Shaping a nanobody against ferrous iron transport protein A

The binder covers a largely nonpolar surface on ferrous iron transport protein A from Actinomycetes, made up of strands, adjoining loops and a bit of helix. All structures and binding effects here are computational predictions rather than laboratory measurements.

Target: MSVLGVGARVVIRYRIEGGFTDALGNLTELDERFCTVATKRDEVRIDLSRVVATKGVPPPPTPRSRREAPDSGS

Starting nanobody: QVQLVESGGGSVQAGGSLRLSCAASGNLTAVVLMGWFRQAPGKEREGVAALNIVLGRTYYADSVKGRFTVSLDNAKNTVYLQMNSLKPEDTALYYCAASEEWSLETPLEPSAYDYWGQGTQVTVSA

Predicted complex (target, then binder):
């Protein structure tokens, strides 16, 4: 069985040349060497050897289709 | 908030095995790290094993490597510690702990964990 982390919403902090950066989104792929985070704009494939931190993130609010409340008068 | 409840402790002879369970409840959506700690009388609490439940990485204290295994049953929100080849020096109160953050440098440090269970006693007789 695969690790149950796929589907989690996370921030992954990883090393890059000159510092660190974050990828925020849903974890879509994970194996023993790499993970992939689907961000708002793209997919980021990260070498797990460069990962230095993870933080759990609550799901973004679901847009709410709000019916107009019954009219109570103005 | 996260609640953690340990079970599975008891007395066993040296060379024996026990499996500890840590049932987690509450708002678990941001939990990324689960750990097992222990504290013997007169000693400081020490990290035993940890699991980054997002990335699947495990961590073990040198004193338990090859003997203890941490695992997760995600359907039951339960983390296990399988303890084999137990020794008298493994005698301690064992705690489950959880965190919403993991960092490479501190997976076995108590200060990295925000939520704690009340502990379950393991006693290993010679």
């Amino acid at each position: 069985m695969s690790v149950l982390g796929v589907g989690a919403r996370v921030v992954i902090r990883y090393r890059i040349e000159g510092g660190f950066t974050d990828a925020l989104g849903n974890l879509t792929e994970l194996d023993e060497r790499f993970c992939t985070v689907a961000t708002k704009r793209d997919e980021v494939r990260i070498d797990l050897s460069r990962v230095v931190a993870t933080k759990g993130v609550p799901p973004p609010p679901t847009p709410r289709s709000r019916r107009e409340a019954p009219d109570s008068g103005s | 908030q996260v609640q953690l409840v340990e079970s599975g402790g008891g007395s066993v002879q040296a060379g024996g095995s026990l499996r500890l369970s840590c049932a987690a409840s509450g708002n678990l959506t941001a939990v990324v790290l689960m750990g097992w700690f222990r504290q013997a009388p007169g000693k400081e609490r020490e990290g035993v094993a940890a699991l980054n439940i997002v990335l699947g990485r495990t961590y073990y204290a040198d004193s338990v490597k090859g003997r203890f295994t941490v695992s997760l049953d995600n359907a039951k929100n339960t983390v296990y510690l399988q303890m084999n080849s137990l020794k008298p020096e493994d005698t301690a109160l064992y705690y489950c702990a959880a965190s919403e953050e993991w960092s490479l440098e501190t997976p076995l440090e108590p200060s990295a964990y925000d939520y704690w269970g009340q502990g379950t006693q393991v006693t290993v007789s010679a």

Residues are numbered sequentially along each chain, not by an antibody scheme. Swaps are always in the binder, and each design is compared with the baseline, the best design so far.

Does E101F make the binder stick better to the target?

Result: Yes, predicted binding improves, and F101 joins the baseline. In CDR3, E101 packs against target K55 and forms a salt bridge with it. Phenylalanine gives up the bridge but rests on both K55 and target A53, suggesting that covering nonpolar surface is worth more here than pairing charges.

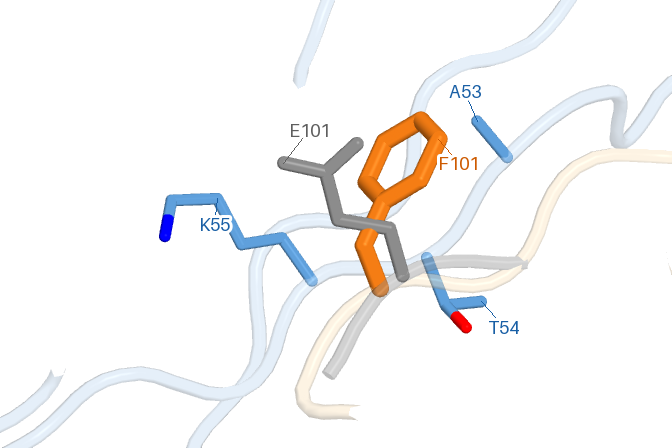
E101F beside target A53, T54 and K55, with the old side chain gray, the new one orange and target residues blue. The close-ups each come from a single predicted structure, whose polar contacts are dashed; the text counts only contacts that most of the models share.

Is the I53L variant a tighter or a looser binder?

Result: Much looser in the prediction, so I53 stays. This CDR2 isoleucine only grazes target L4 and G5, while leucine packs against V3 and L4. Other contacts appear too, but binder V54 loses its backbone hydrogen bond to target G5. Moving the side-chain branch may disturb the loop.

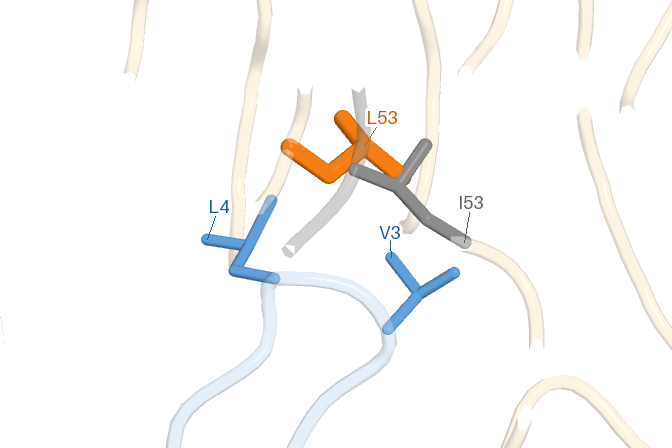
I53L with target V3 and L4.

A colleague thinks A30T binds more poorly than the baseline. Is that so?

Result: No, it is predicted to bind more strongly, and T30 is kept. In CDR1, alanine reaches only target G56. The larger threonine also meets V57 and P58, plausibly gaining by covering more of that loop.

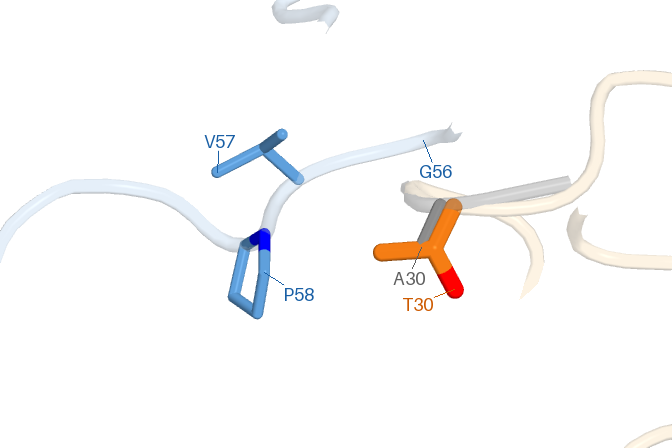
A30T with target G56, V57 and P58.

Does E100S improve binding?

Result: No, computed binding stays roughly level, and the swap is set aside. Both residues at this CDR3 position hydrogen-bond to target G56 backbone to backbone, which needs no particular side chain.

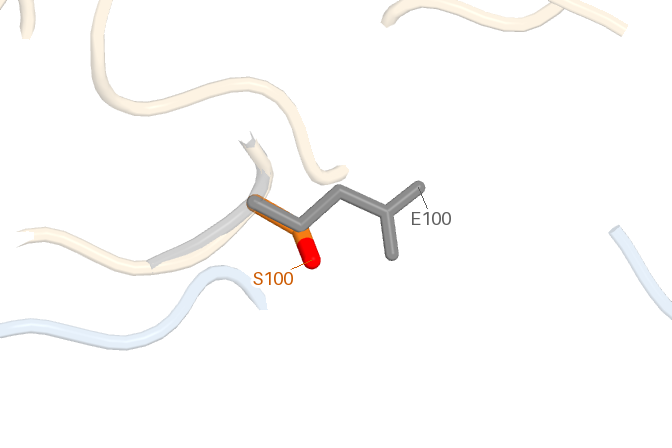
E100S, with no target residue near enough to draw.

With T30 in place, does I53L bind more tightly or more loosely?

Result: More loosely, by prediction, and I53 remains. Leucine again trades a light touch on target L4 and G5 for packing on V3 and L4, and this time makes a backbone hydrogen bond to G5. The contacts alone do not explain the drop.

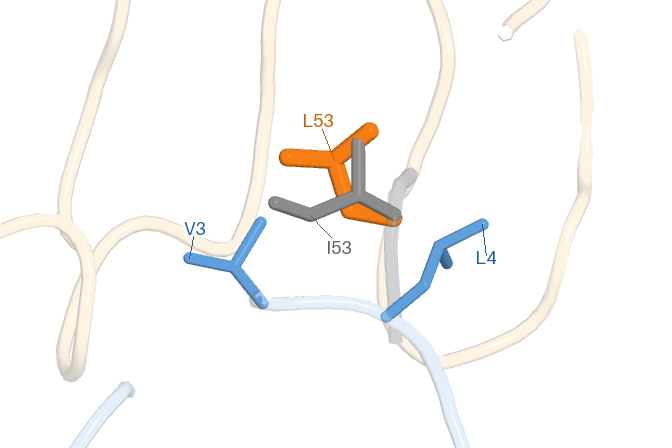
I53L beside target V3 and L4.

Is it true that L33V+I53V+E100S weakens binding?

Result: No, modelled binding strengthens, and all three swaps enter the baseline. Position 33 in CDR1 has no steady target contact either way, 53 still skims L4 and G5, and 100 keeps its backbone bond to G56.

The changes lie elsewhere. Binder V32 gains target T54, binder L55 leaves T54 for I12 and C35, and binder W102 loses target V51. Smaller side chains may let the loops settle differently, but no single swap can be credited, and E100S alone was neutral.

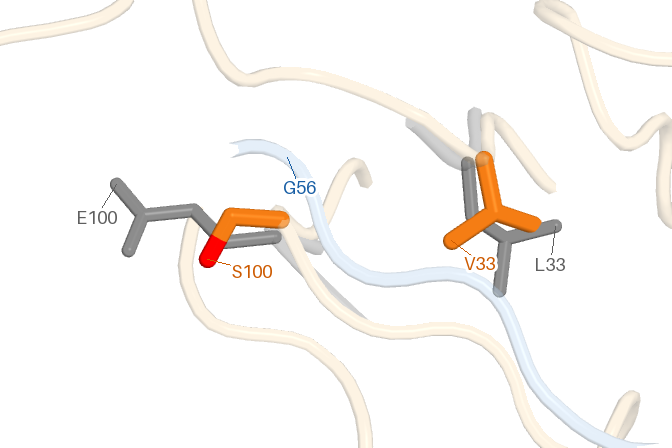
E100S and L33V, with target G56.

Does V32L help the binder hold on?

Result: No, predicted binding is far worse, so V32 stays. Valine in CDR1 sits against target T54, and leucine extends to K55 as well. Meanwhile binder V54 loses target V10, and binder L55 loses I12 and C35. The extra bulk probably pushes CDR2 off its hydrophobic patch.

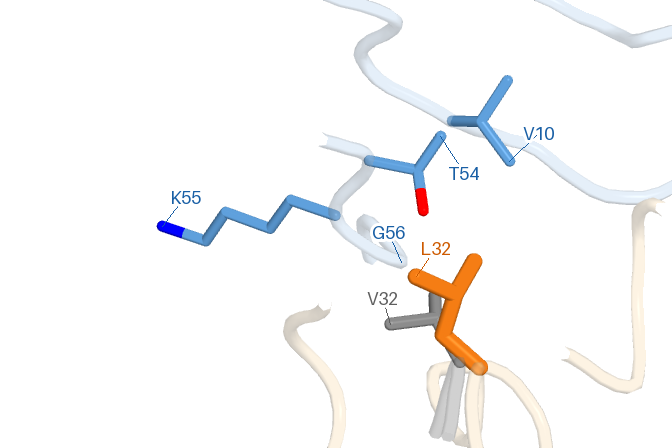
V32L with target V10, T54, K55 and G56.

Is V31I tighter or looser than the baseline?

Result: Neither; expected affinity is about the same, and V31 is retained. Neither side chain at this CDR1 position makes steady contact with the target, so the added carbon seems to have little to do.

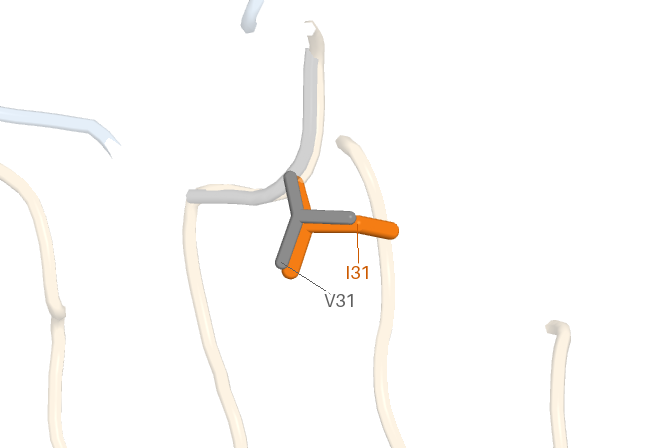
V31I, with no target residue close enough to show.

My colleague expects W102F to bind more poorly. Does it?

Result: No, predicted binding is comparable, and the baseline keeps W102. This CDR3 tryptophan lies on target V52, A53 and T54 and makes a backbone hydrogen bond with T54. Phenylalanine preserves only the bond, suggesting that the large ring's packing is dispensable.

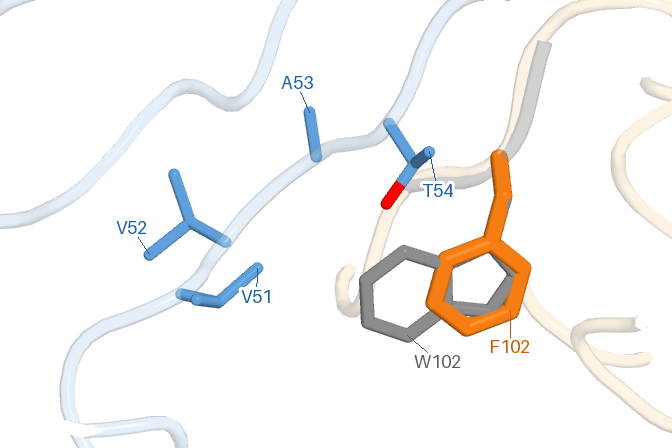
W102F with target V51, V52, A53 and T54.

Does P107Q make the binder stick better?

Result: Yes, computed binding improves, and Q107 is carried forward. Neither residue at this CDR3 position touches the target steadily, but binder S103 now packs against target A53. The benefit looks indirect, perhaps because removing proline lets the loop relax.

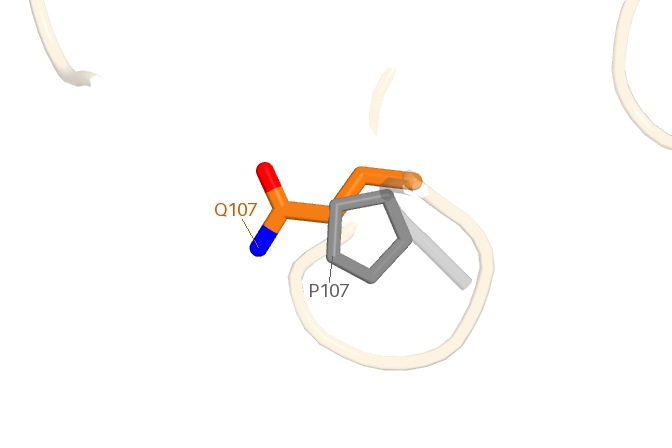
P107Q, with no target residue within drawing range.

Does T30G+V53I+L55N give a tighter or a looser binder?

Result: A far looser one in the model, and none of the swaps is kept. Glycine at 30 loses target V57 and P58 and hardly meets G56. Polar asparagine at 55 holds target L48 but lets go of I12 and C35, while isoleucine at 53 moves onto V3 and L4. Lost packing at 30 and 55 is a likely cause, though their shares cannot be separated.

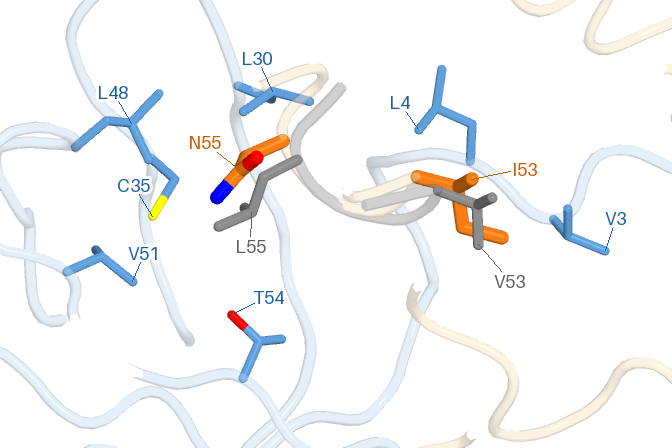
L55N and V53I with target V3, L4, L30, C35, L48, V51 and T54.

Is my colleague justified in thinking that S103P binds more poorly?

Result: Yes, predicted binding falls sharply, and S103 stays. Serine in CDR3 packs against target A53, whereas proline just brushes V52 and A53. Despite new contacts elsewhere, binder W102 loses both those residues, and binder R57 loses its hydrogen bond to the target V51 backbone. Proline's rigid ring may distort this stretch of CDR3.

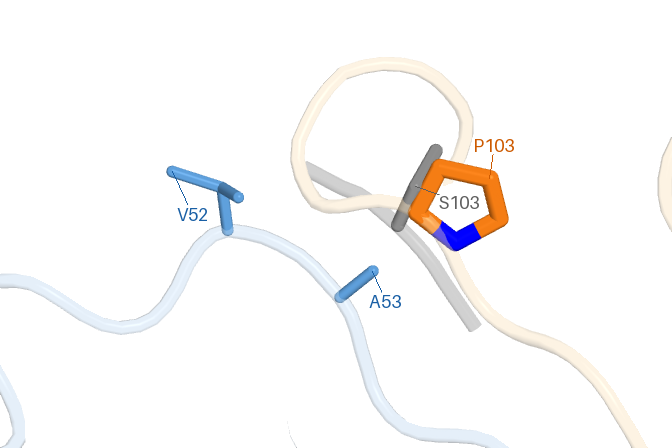
S103P with target V52 and A53.

Does V53I on its own improve binding?

Result: No, modelled binding holds about steady, and V53 remains. Both residues only graze target L4 and G5. Valine and isoleucine branch at the first side-chain carbon, unlike leucine, which may explain why this position accepts them.

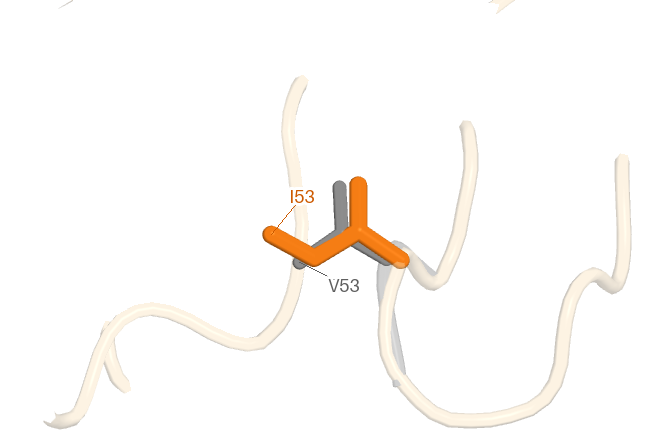
V53I, with no target residue near enough to appear.

Is the S103D variant tighter or looser?

Result: Neither; predicted affinity roughly matches the baseline, which is unchanged. Aspartate replaces serine's packing on target A53 with a faint touch on V52 and A53, so that packing seems to matter little.

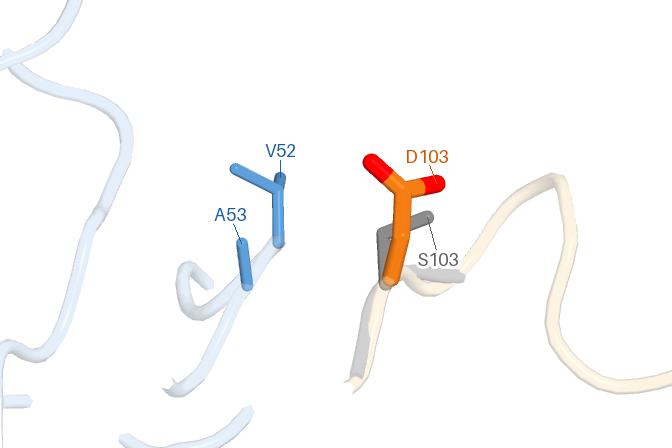
S103D with target V52 and A53.

Is it true that S103M weakens binding?

Result: No, computed binding is comparable, and serine stays. Methionine also trades packing on target A53 for slight contact with V52 and A53. Binder L55 gains target L27, while binder F101 loses A53. Since acidic and greasy side chains both fit, proline's penalty probably comes from the backbone.

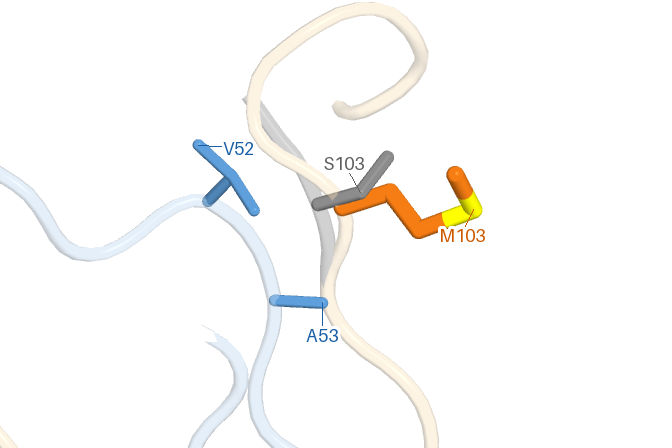
S103M with target V52 and A53.

Does R57K make the binder stick better?

Result: No, expected binding stays near the baseline, and R57 is retained. This CDR2 arginine hydrogen-bonds to the backbone of target L48 and V51, while lysine scarcely reaches L48. Those bonds apparently add little, perhaps because water can replace them.

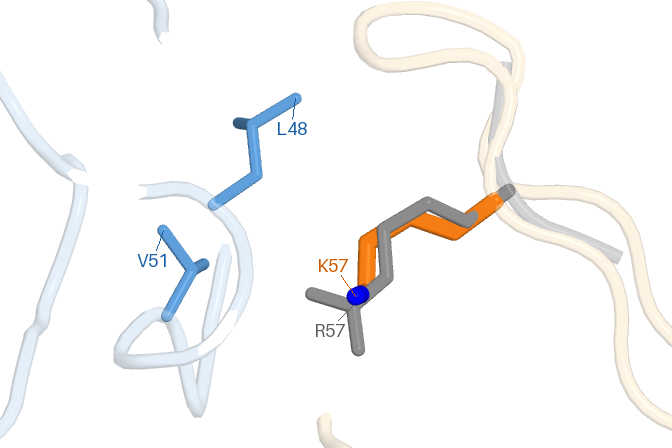
R57K with target L48 and V51.

The best design carries A30T+L33V+I53V+E100S+E101F+P107Q. It is predicted to bind far better than the starting nanobody, with a confidently modelled interface.

Best design: QVQLVESGGGSVQAGGSLRLSCAASGNLTTVVVMGWFRQAPGKEREGVAALNVVLGRTYYADSVKGRFTVSLDNAKNTVYLQMNSLKPEDTALYYCAASSFWSLETQLEPSAYDYWGQGTQVTVSA

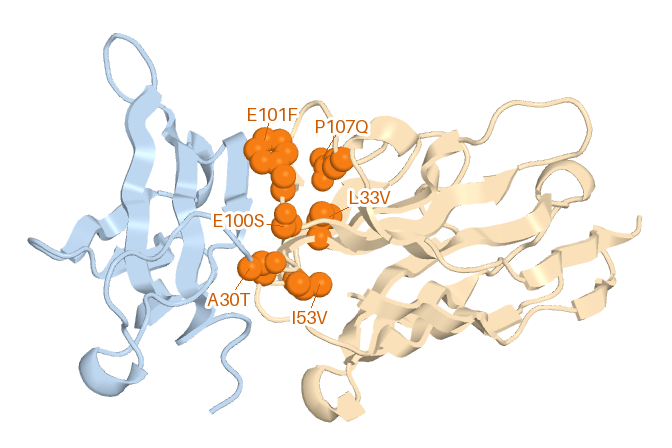
The whole final complex, target pale blue and binder pale orange, with side chains that differ from the start as orange spheres.

The predictions favor a binder whose positions 100, 102 and 104 pair backbone to backbone with target G56, T54 and V52. Around that pairing they favor phenylalanine at 101 over target A53 and K55, threonine at 30 against G56 through P58, and a compact valine at 32 on T54. In the best design, hydrophobic binder V54 covers target V10, L55 covers I12, C35 and L48, and N52 hydrogen-bonds to target T54.

Binder positions 31, 57, 100 and 102 tolerate the swaps tried, and 107 does better with glutamine than proline. The predictions disfavor leucine at 32 or 53, proline at 103, and the combination that includes glycine at 30 and asparagine at 55.